The target is the anaerobic ribonucleoside-triphosphate reductase activating protein from Micrococcales.

Target sequence: MTVAEAVGRGGEQSLLGTAPPPPGDGALRWSRFVPATEAEGPGRRAAVWVQGCAVRCPGCFNPQLWAVRGAHSEAPGQLADRWVAAATAAGARGITLLGGEPFDQAGALAVVAEAFRDAGLTVMTFSGYTLERLRVWAATRPDIARLLAATDLLCDGPYLRDLPDTTRPWIGSRNQSIRALTPVYADRVQAIASAGGADSLEVRISRDGTVAVNGWATDAALAALLDDLGIRADRPSTVAVATLEKENPS

Starting minibinder: MEYEIKIPKEIFEEVIKILKENGDVNTLRFPGKGKSIVLDIKISEEFREVYKETLKELLDIYKEKGYDKIKGMKAQFLIQFLLAYKN

This is the structural model for those sequences.
Amino acid sequence: MTVAEAVGRGGEQSLLGTAPPPPGDGALRWSRFVPATEAEGPGRRAAVWVQGCAVRCPGCFNPQLWAVRGAHSEAPGQLADRWVAAATAAGARGITLLGGEPFDQAGALAVVAEAFRDAGLTVMTFSGYTLERLRVWAATRPDIARLLAATDLLCDGPYLRDLPDTTRPWIGSRNQSIRALTPVYADRVQAIASAGGADSLEVRISRDGTVAVNGWATDAALAALLDDLGIRADRPSTVAVATLEKENPS
Amino acid sequence: MEYEIKIPKEIFEEVIKILKENGDVNTLRFPGKGKSIVLDIKISEEFREVYKETLKELLDIYKEKGYDKIKGMKAQFLIQFLLAYKN
């Protein structure tokens, strides 16, 4: 099966082969941690984007997260301790596991997820694999079984760019599913199924000049936001000031 | 080093009201749908200094012409940047 054929068929779960990803080496590779966001799942949650993805859907939103290298790398127990403390201090009610592909690092992320559950916080997980495939693999892969068991809410299935979803929160294409794996979010999942839901985009500006963006947007909306902030992928930031002055007439 | 940027009381109170409605004083939130986005952008120190001057000018425009003239994404961004910068 080619990538073009997979994209054209919508709902096709065989973009990549049927073999499970190799087990990780014990370290967690990650790109970004946010102690509290309302853009990545129900309510106020911590969020982490892992680095590395074997699924690599055509039209993926964050292809910079595909490569395994170039990210932070750390023992998951130490991360879990710090992240639970940070999330608790920020008033988060859970953590959302995003990225690249969380199940490509299922063992390390299970340590993190279990620490959050032990602290009374919920776990939401994104995956480009389907739940059906994850369950088949979990029969012989304890790391995958462990992360599934620690997940309360799962968004699963690959992104298929020719099947955009315009009604449900937290997903990009109609083939993807939102599943309550424990009772905690069962009512929310039912409400989404009947009435849909909204998404958002969050922007944080820190004193060191970092503009951190996470959430959901079209390419056009993101480009407009970055232009309004005066940020160009290939240009100095100083051009932004002239643009802002022209767009805010006196 | 700390900068004090004066904001008229009525503007400051309106900004705080708007920011409280969004839940997190240091976070700007916009309606969105589409792709999952995550990125960090480092604003240069040169840009930050120019941005402070632009902010002062925009606040002067607000005093003369009202809050609605800088309303929206740019206004919320500048106000959030001012609050983050002041802290």

All structures and binding effects here are model predictions, so experiments could tell a different story.

## Round 1: G32R/K42R

The binder's G32 sits in a loop and makes a backbone hydrogen bond with target D199, while K42, on the second strand, only grazes target D208, G209 and T210. The G32R/K42R variant is predicted to lose affinity. It has no reliable modelled pose, so neither arginine can be singled out. The starting design remains the current lead.

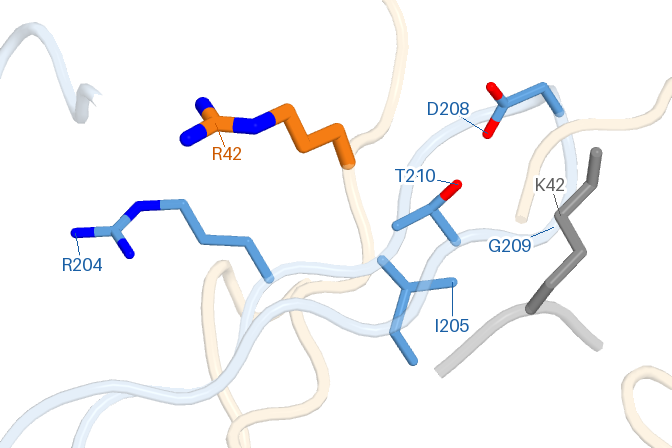
K42R overlaid on the earlier pose, with the old side chain gray, the new one orange, and target residues including D208, G209 and T210 blue. In every panel, a dashed line is a polar contact in that particular model; the text goes by what most predictions agree on, which may be fewer bonds.

## Round 2: G32I

The same glycine beside target D199 now becomes a branched, hydrophobic residue. Where G32I is made, predicted affinity slips, and the mutation is dropped. No dependable pose shows why, though the loop may need glycine's flexibility in this particular sequence.

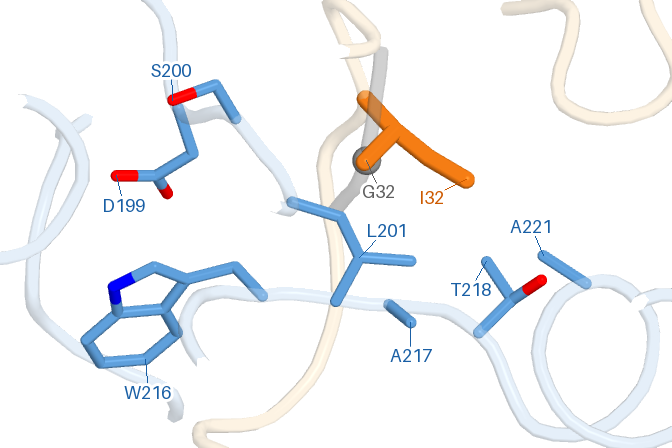
G32I with target D199, S200, L201 and A217.

## Round 3: V38T

On the binder's second strand, V38 rests against target R32 and W49, and its backbone hydrogen-bonds to N62 and Q64. V38T is worth a look because it leaves predicted binding about where it was.

Threonine keeps the W49 and Q64 contacts, hydrogen-bonds to target R32 and now packs against N62. Being close to valine in shape, it probably trades contacts evenly. The lead keeps valine.

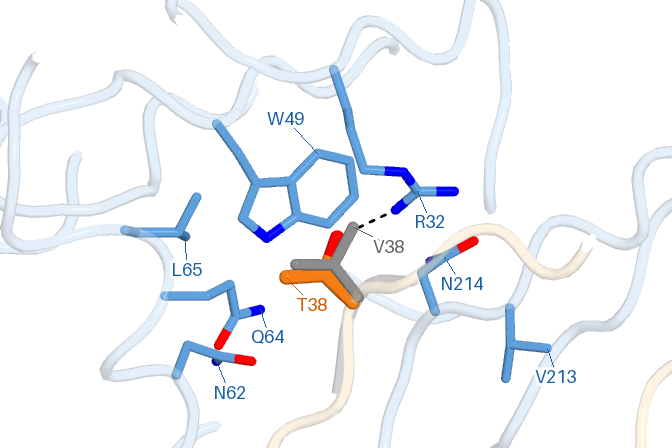
V38T with target R32, W49, N62 and Q64.

## Round 4: G32Y

This mutation puts an aromatic ring at the binder's G32, the backbone partner of target D199. For G32Y, the predicted binding verdict is unfavorable, and the lead is unchanged. Without a trustworthy pose, there are no new contacts to explain the loss.

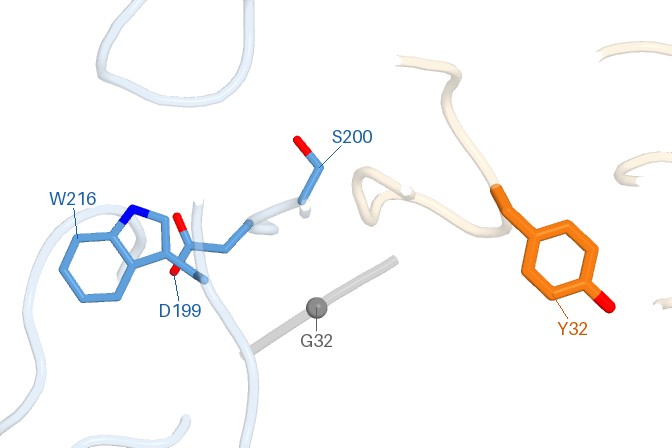
G32Y overlaid on the earlier pose, with target D199, S200 and W216.

## Round 5: I37L

The binder's loop residue I37 leans on target L222 and shares a backbone hydrogen bond with G215. I37L appears to have essentially no effect on modelled binding.

Leucine keeps both contacts and reaches target F61. As the pose shifts, binder K33 gains backbone bonds to target W216 and A217, while binder F77 leaves target I205. These changes may cancel out, and isoleucine stays.

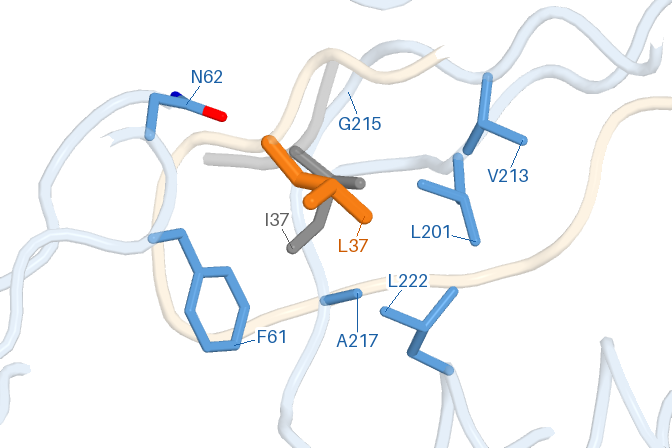
I37L with target F61, G215 and L222.

## Round 6: L28K/G34Y

L28, on the binder's first strand, pairs its backbone with target V203, and loop residue G34 brushes target F61, W216 and their neighbors. The L28K/G34Y variant is expected to lose affinity and is set aside.

Its placement is uncertain. A charge on the strand or a bulky ring in the loop could each be responsible.

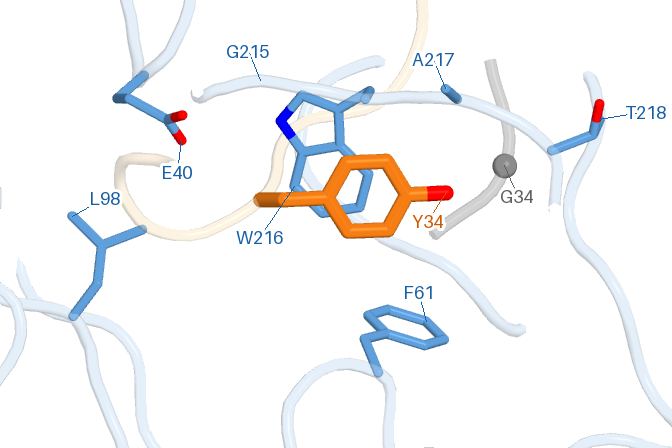
G34Y overlaid on the earlier pose, with target F61, W216, A217 and T218.

## Round 7: K33Y/F77Y

The binder's loop residue K33 forms a salt bridge with target D199, touches T166 and hydrogen-bonds to the backbones of R168 and T218. F77, in the binder's third helix, lies against target I205 and L229. With K33Y/F77Y, computed affinity slips, so the current lead stands.

No convincing pose emerges. Losing lysine's charge is a plausible cost, but the added hydroxyl at position 77 may matter too.

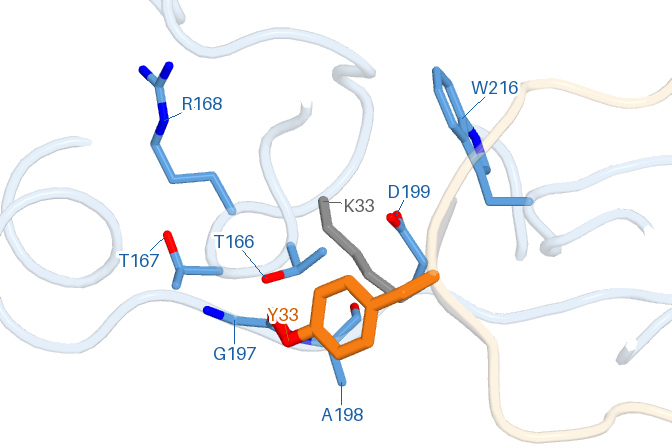
K33Y with target T166, R168 and D199.

## Round 8: Y3N/F47K

The binder's Y3, in a loop, has no consistent target contact, and F47, in the second helix, only skims target L229 and A240. Y3N/F47K deserves a look because it improves predicted binding, and it becomes the current lead.

N3 also lacks a steady partner, and K47 just grazes target G230. The pose shifts, and binder K33 stops packing against target D199. These contacts don't explain the gain.

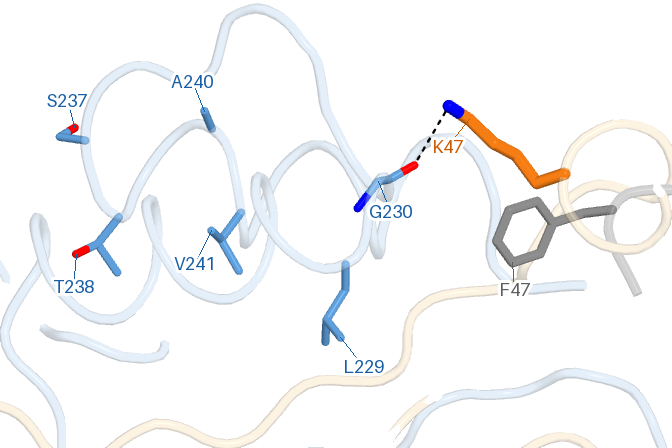
F47K with target L229, G230 and A240.

## Round 9: F30Y/F81R

F30, on the binder's first strand, pairs its backbone with target L201 and rests its ring on V203. F81, in the third helix, contacts target I205. Looking at F30Y/F81R, the computed binding verdict is unfavorable, and neither mutation is kept.

Y30 holds the backbone bond but packs against target L225 instead, while R81 leaves I205 and merely brushes target L229. More polar side chains probably suit this hydrophobic patch less well.

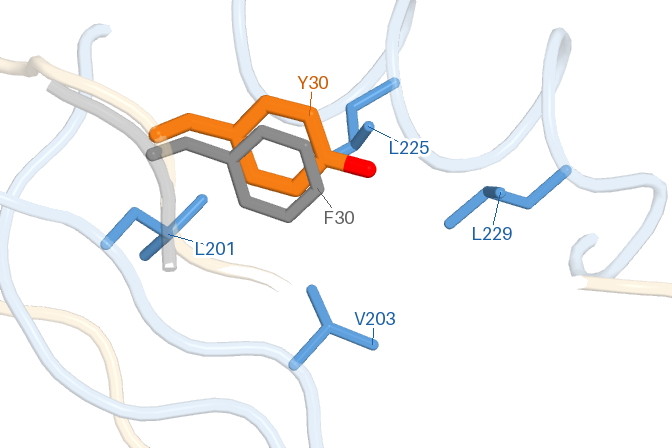
F30Y with target L201, V203 and L225.

## Round 10: Q76G

Q76 sits in the binder's third helix, with no lasting target contact. Q76G appears to improve modelled binding and joins the current lead.

Glycine lightly touches target L225, D228 and L229. The pose shifts, bringing binder I5, L39 and K42 against target A221, L222 and D208, respectively. Glycine usually destabilizes helices, but removing this side chain may let the binder settle closer.

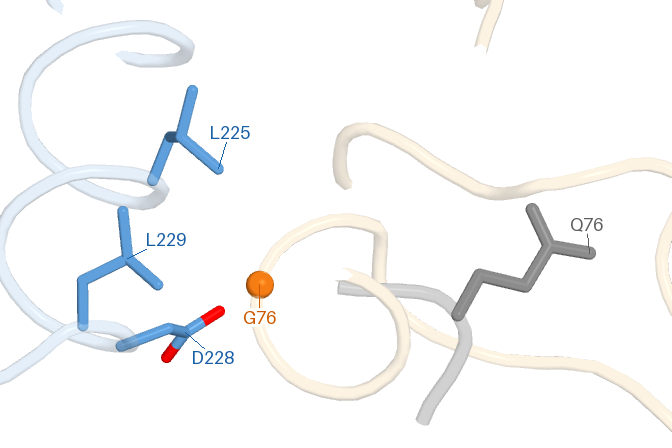
Q76G, with the old binder overlaid on the new pose, beside target L225, D228 and L229.

## Round 11: I43T/Y62M

I43, on the binder's second strand, makes a backbone hydrogen bond with target G209, while Y62, in the second helix, has no regular target partner. The I43T/Y62M variant is predicted to lose a great deal of affinity and is discarded.

T43 keeps that bond and adds another to G209's backbone, but binder K42 loses its packing with target D208 and G209, and binder I5 leaves target A221. Threonine may unsettle the strand, or methionine may disturb the binder's own fold.

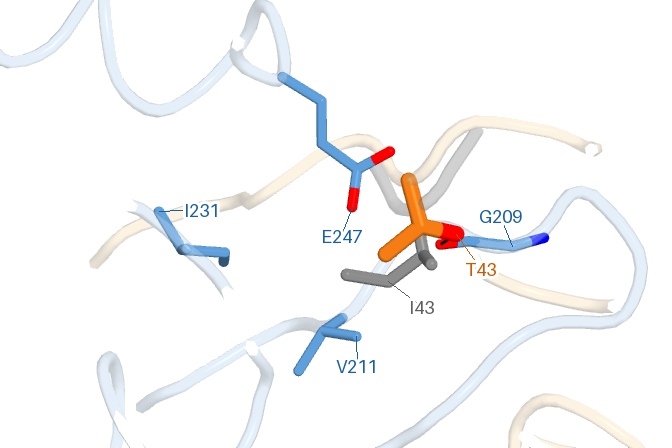
I43T with target G209, V211 and I231.

## Round 12: E2N/K33Y

The binder's E2, near the N-terminus, makes no steady target contact. Its K33 still forms the salt bridge with target D199, touches T166 and bonds to the backbones of R168, G197 and T218. Where E2N/K33Y is made, predicted affinity falls sharply, and the lead stays as it is.

Y33 makes backbone bonds with target W216, A217 and T218, but the D199 salt bridge disappears, as does the one between binder K74 and target D228. Both K33Y variants fare worse, suggesting that lysine matters, though neither isolates it.

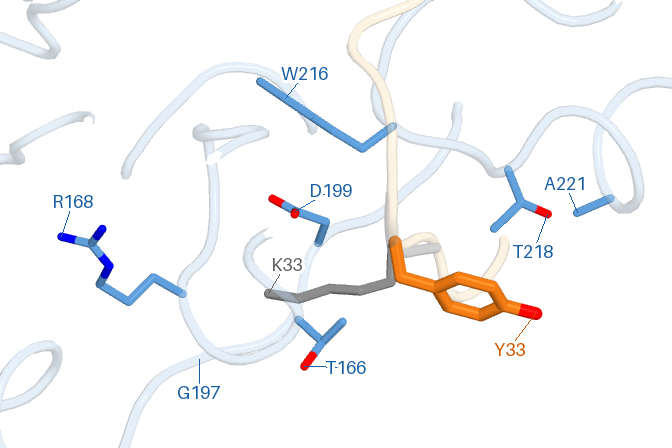
K33Y with target D199, W216 and T218.

## Round 13: F30E/Y51H

Binder F30 pairs with target L201 and covers V203, while Y51, in the second helix, hydrogen-bonds to the backbone of target L229. F30E/Y51H is worth noting because it severely impairs predicted binding. It is not carried forward.

The model finds no reliable pose. Glutamate would plausibly be costly to bury among hydrophobic residues, and the shorter histidine may not reach L229.

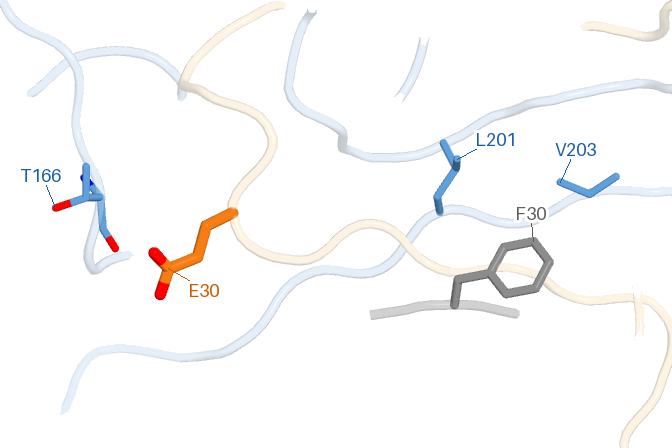
F30E overlaid on the earlier pose, with target T166, L201 and V203.

## Round 14: G32I/S36K

In the binder's loop, G32 has its backbone bond to target D199, while S36 sits against target F61 and W216 and bonds through its backbone to N62. For G32I/S36K, the predicted binding verdict is favorable, making this the current lead.

I32 keeps the D199 bond, adds a backbone bond to target S200 and nestles against S200, L201 and A217. K36 lies along target F61, F126 and W216 and forms a salt bridge with E40.

Lysine seems well matched here, offering a hydrocarbon stem to the rings and a positive tip to the acid. Since G32I alone fared worse in round 2, isoleucine's fit may depend on K36 or on the mutations kept since then.

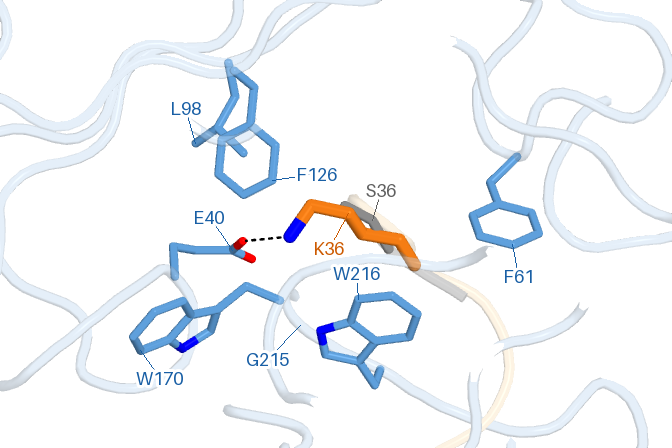
S36K with target E40, F61, F126 and W216.

## Round 15: I32G/L39P

Binder I32, which contacts target D199, S200, L201 and A217, returns to glycine. L39, on the second strand, pairs its backbone with target V213 and touches V241. I32G/L39P appears to weaken modelled binding drastically, and the lead is retained.

There is no dependable pose. Proline lacks the amide hydrogen used in strand pairing, making it a likely culprit, though losing isoleucine's packing may contribute.

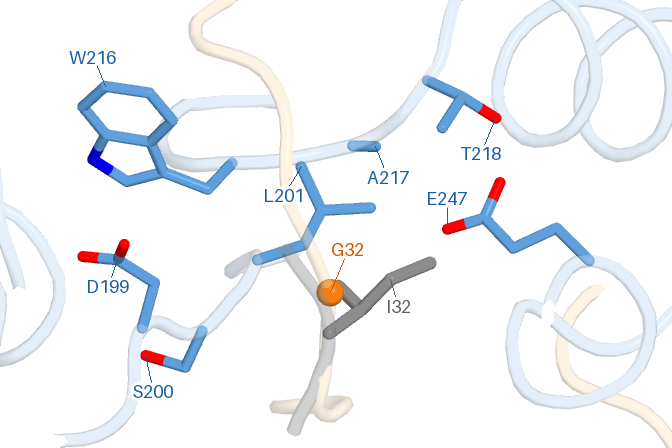
I32G with target D199, S200, L201 and A217.

## What this target wants

The best design overall comes from round 14. It carries Y3N/G32I/S36K/F47K/Q76G and is predicted to bind far better than the start.

Final sequence: MENEIKIPKEIFEEVIKILKENGDVNTLRFPIKGKKIVLDIKISEEKREVYKETLKELLDIYKEKGYDKIKGMKAGFLIQFLLAYKN

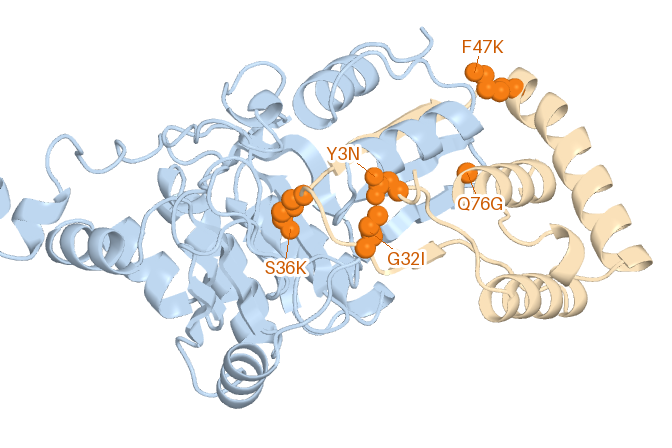
The whole final complex, with the target pale blue, the binder pale orange and side chains that differ from the start as orange spheres.

The predictions favor a binder built on backbone pairing: binder L28 and F30 with target V203 and L201, and binder L39, I41 and I43 with target V213, V211 and G209. Hydrophobic side chains accompany this pairing, with binder I79, L82 and L83 covering the patch around target I205 in the final model.

They also favor complementary charges. Binder K33, K35 and K36 meet target D199, D219 and E40, binder R29 meets target E38 and E202, and binder D40 meets target R32. Glycine beats glutamine at binder position 76, while leucine at 37 and threonine at 38 are tolerated.

Predicted binding suffers in variants that remove the charge at binder position 33, put proline at 39, or add polarity at 28, 30, 43 or 81, although each of these changes comes with a second mutation. Bulk at position 32 calls for caution, since isoleucine is favored there only in the later design that also has K36.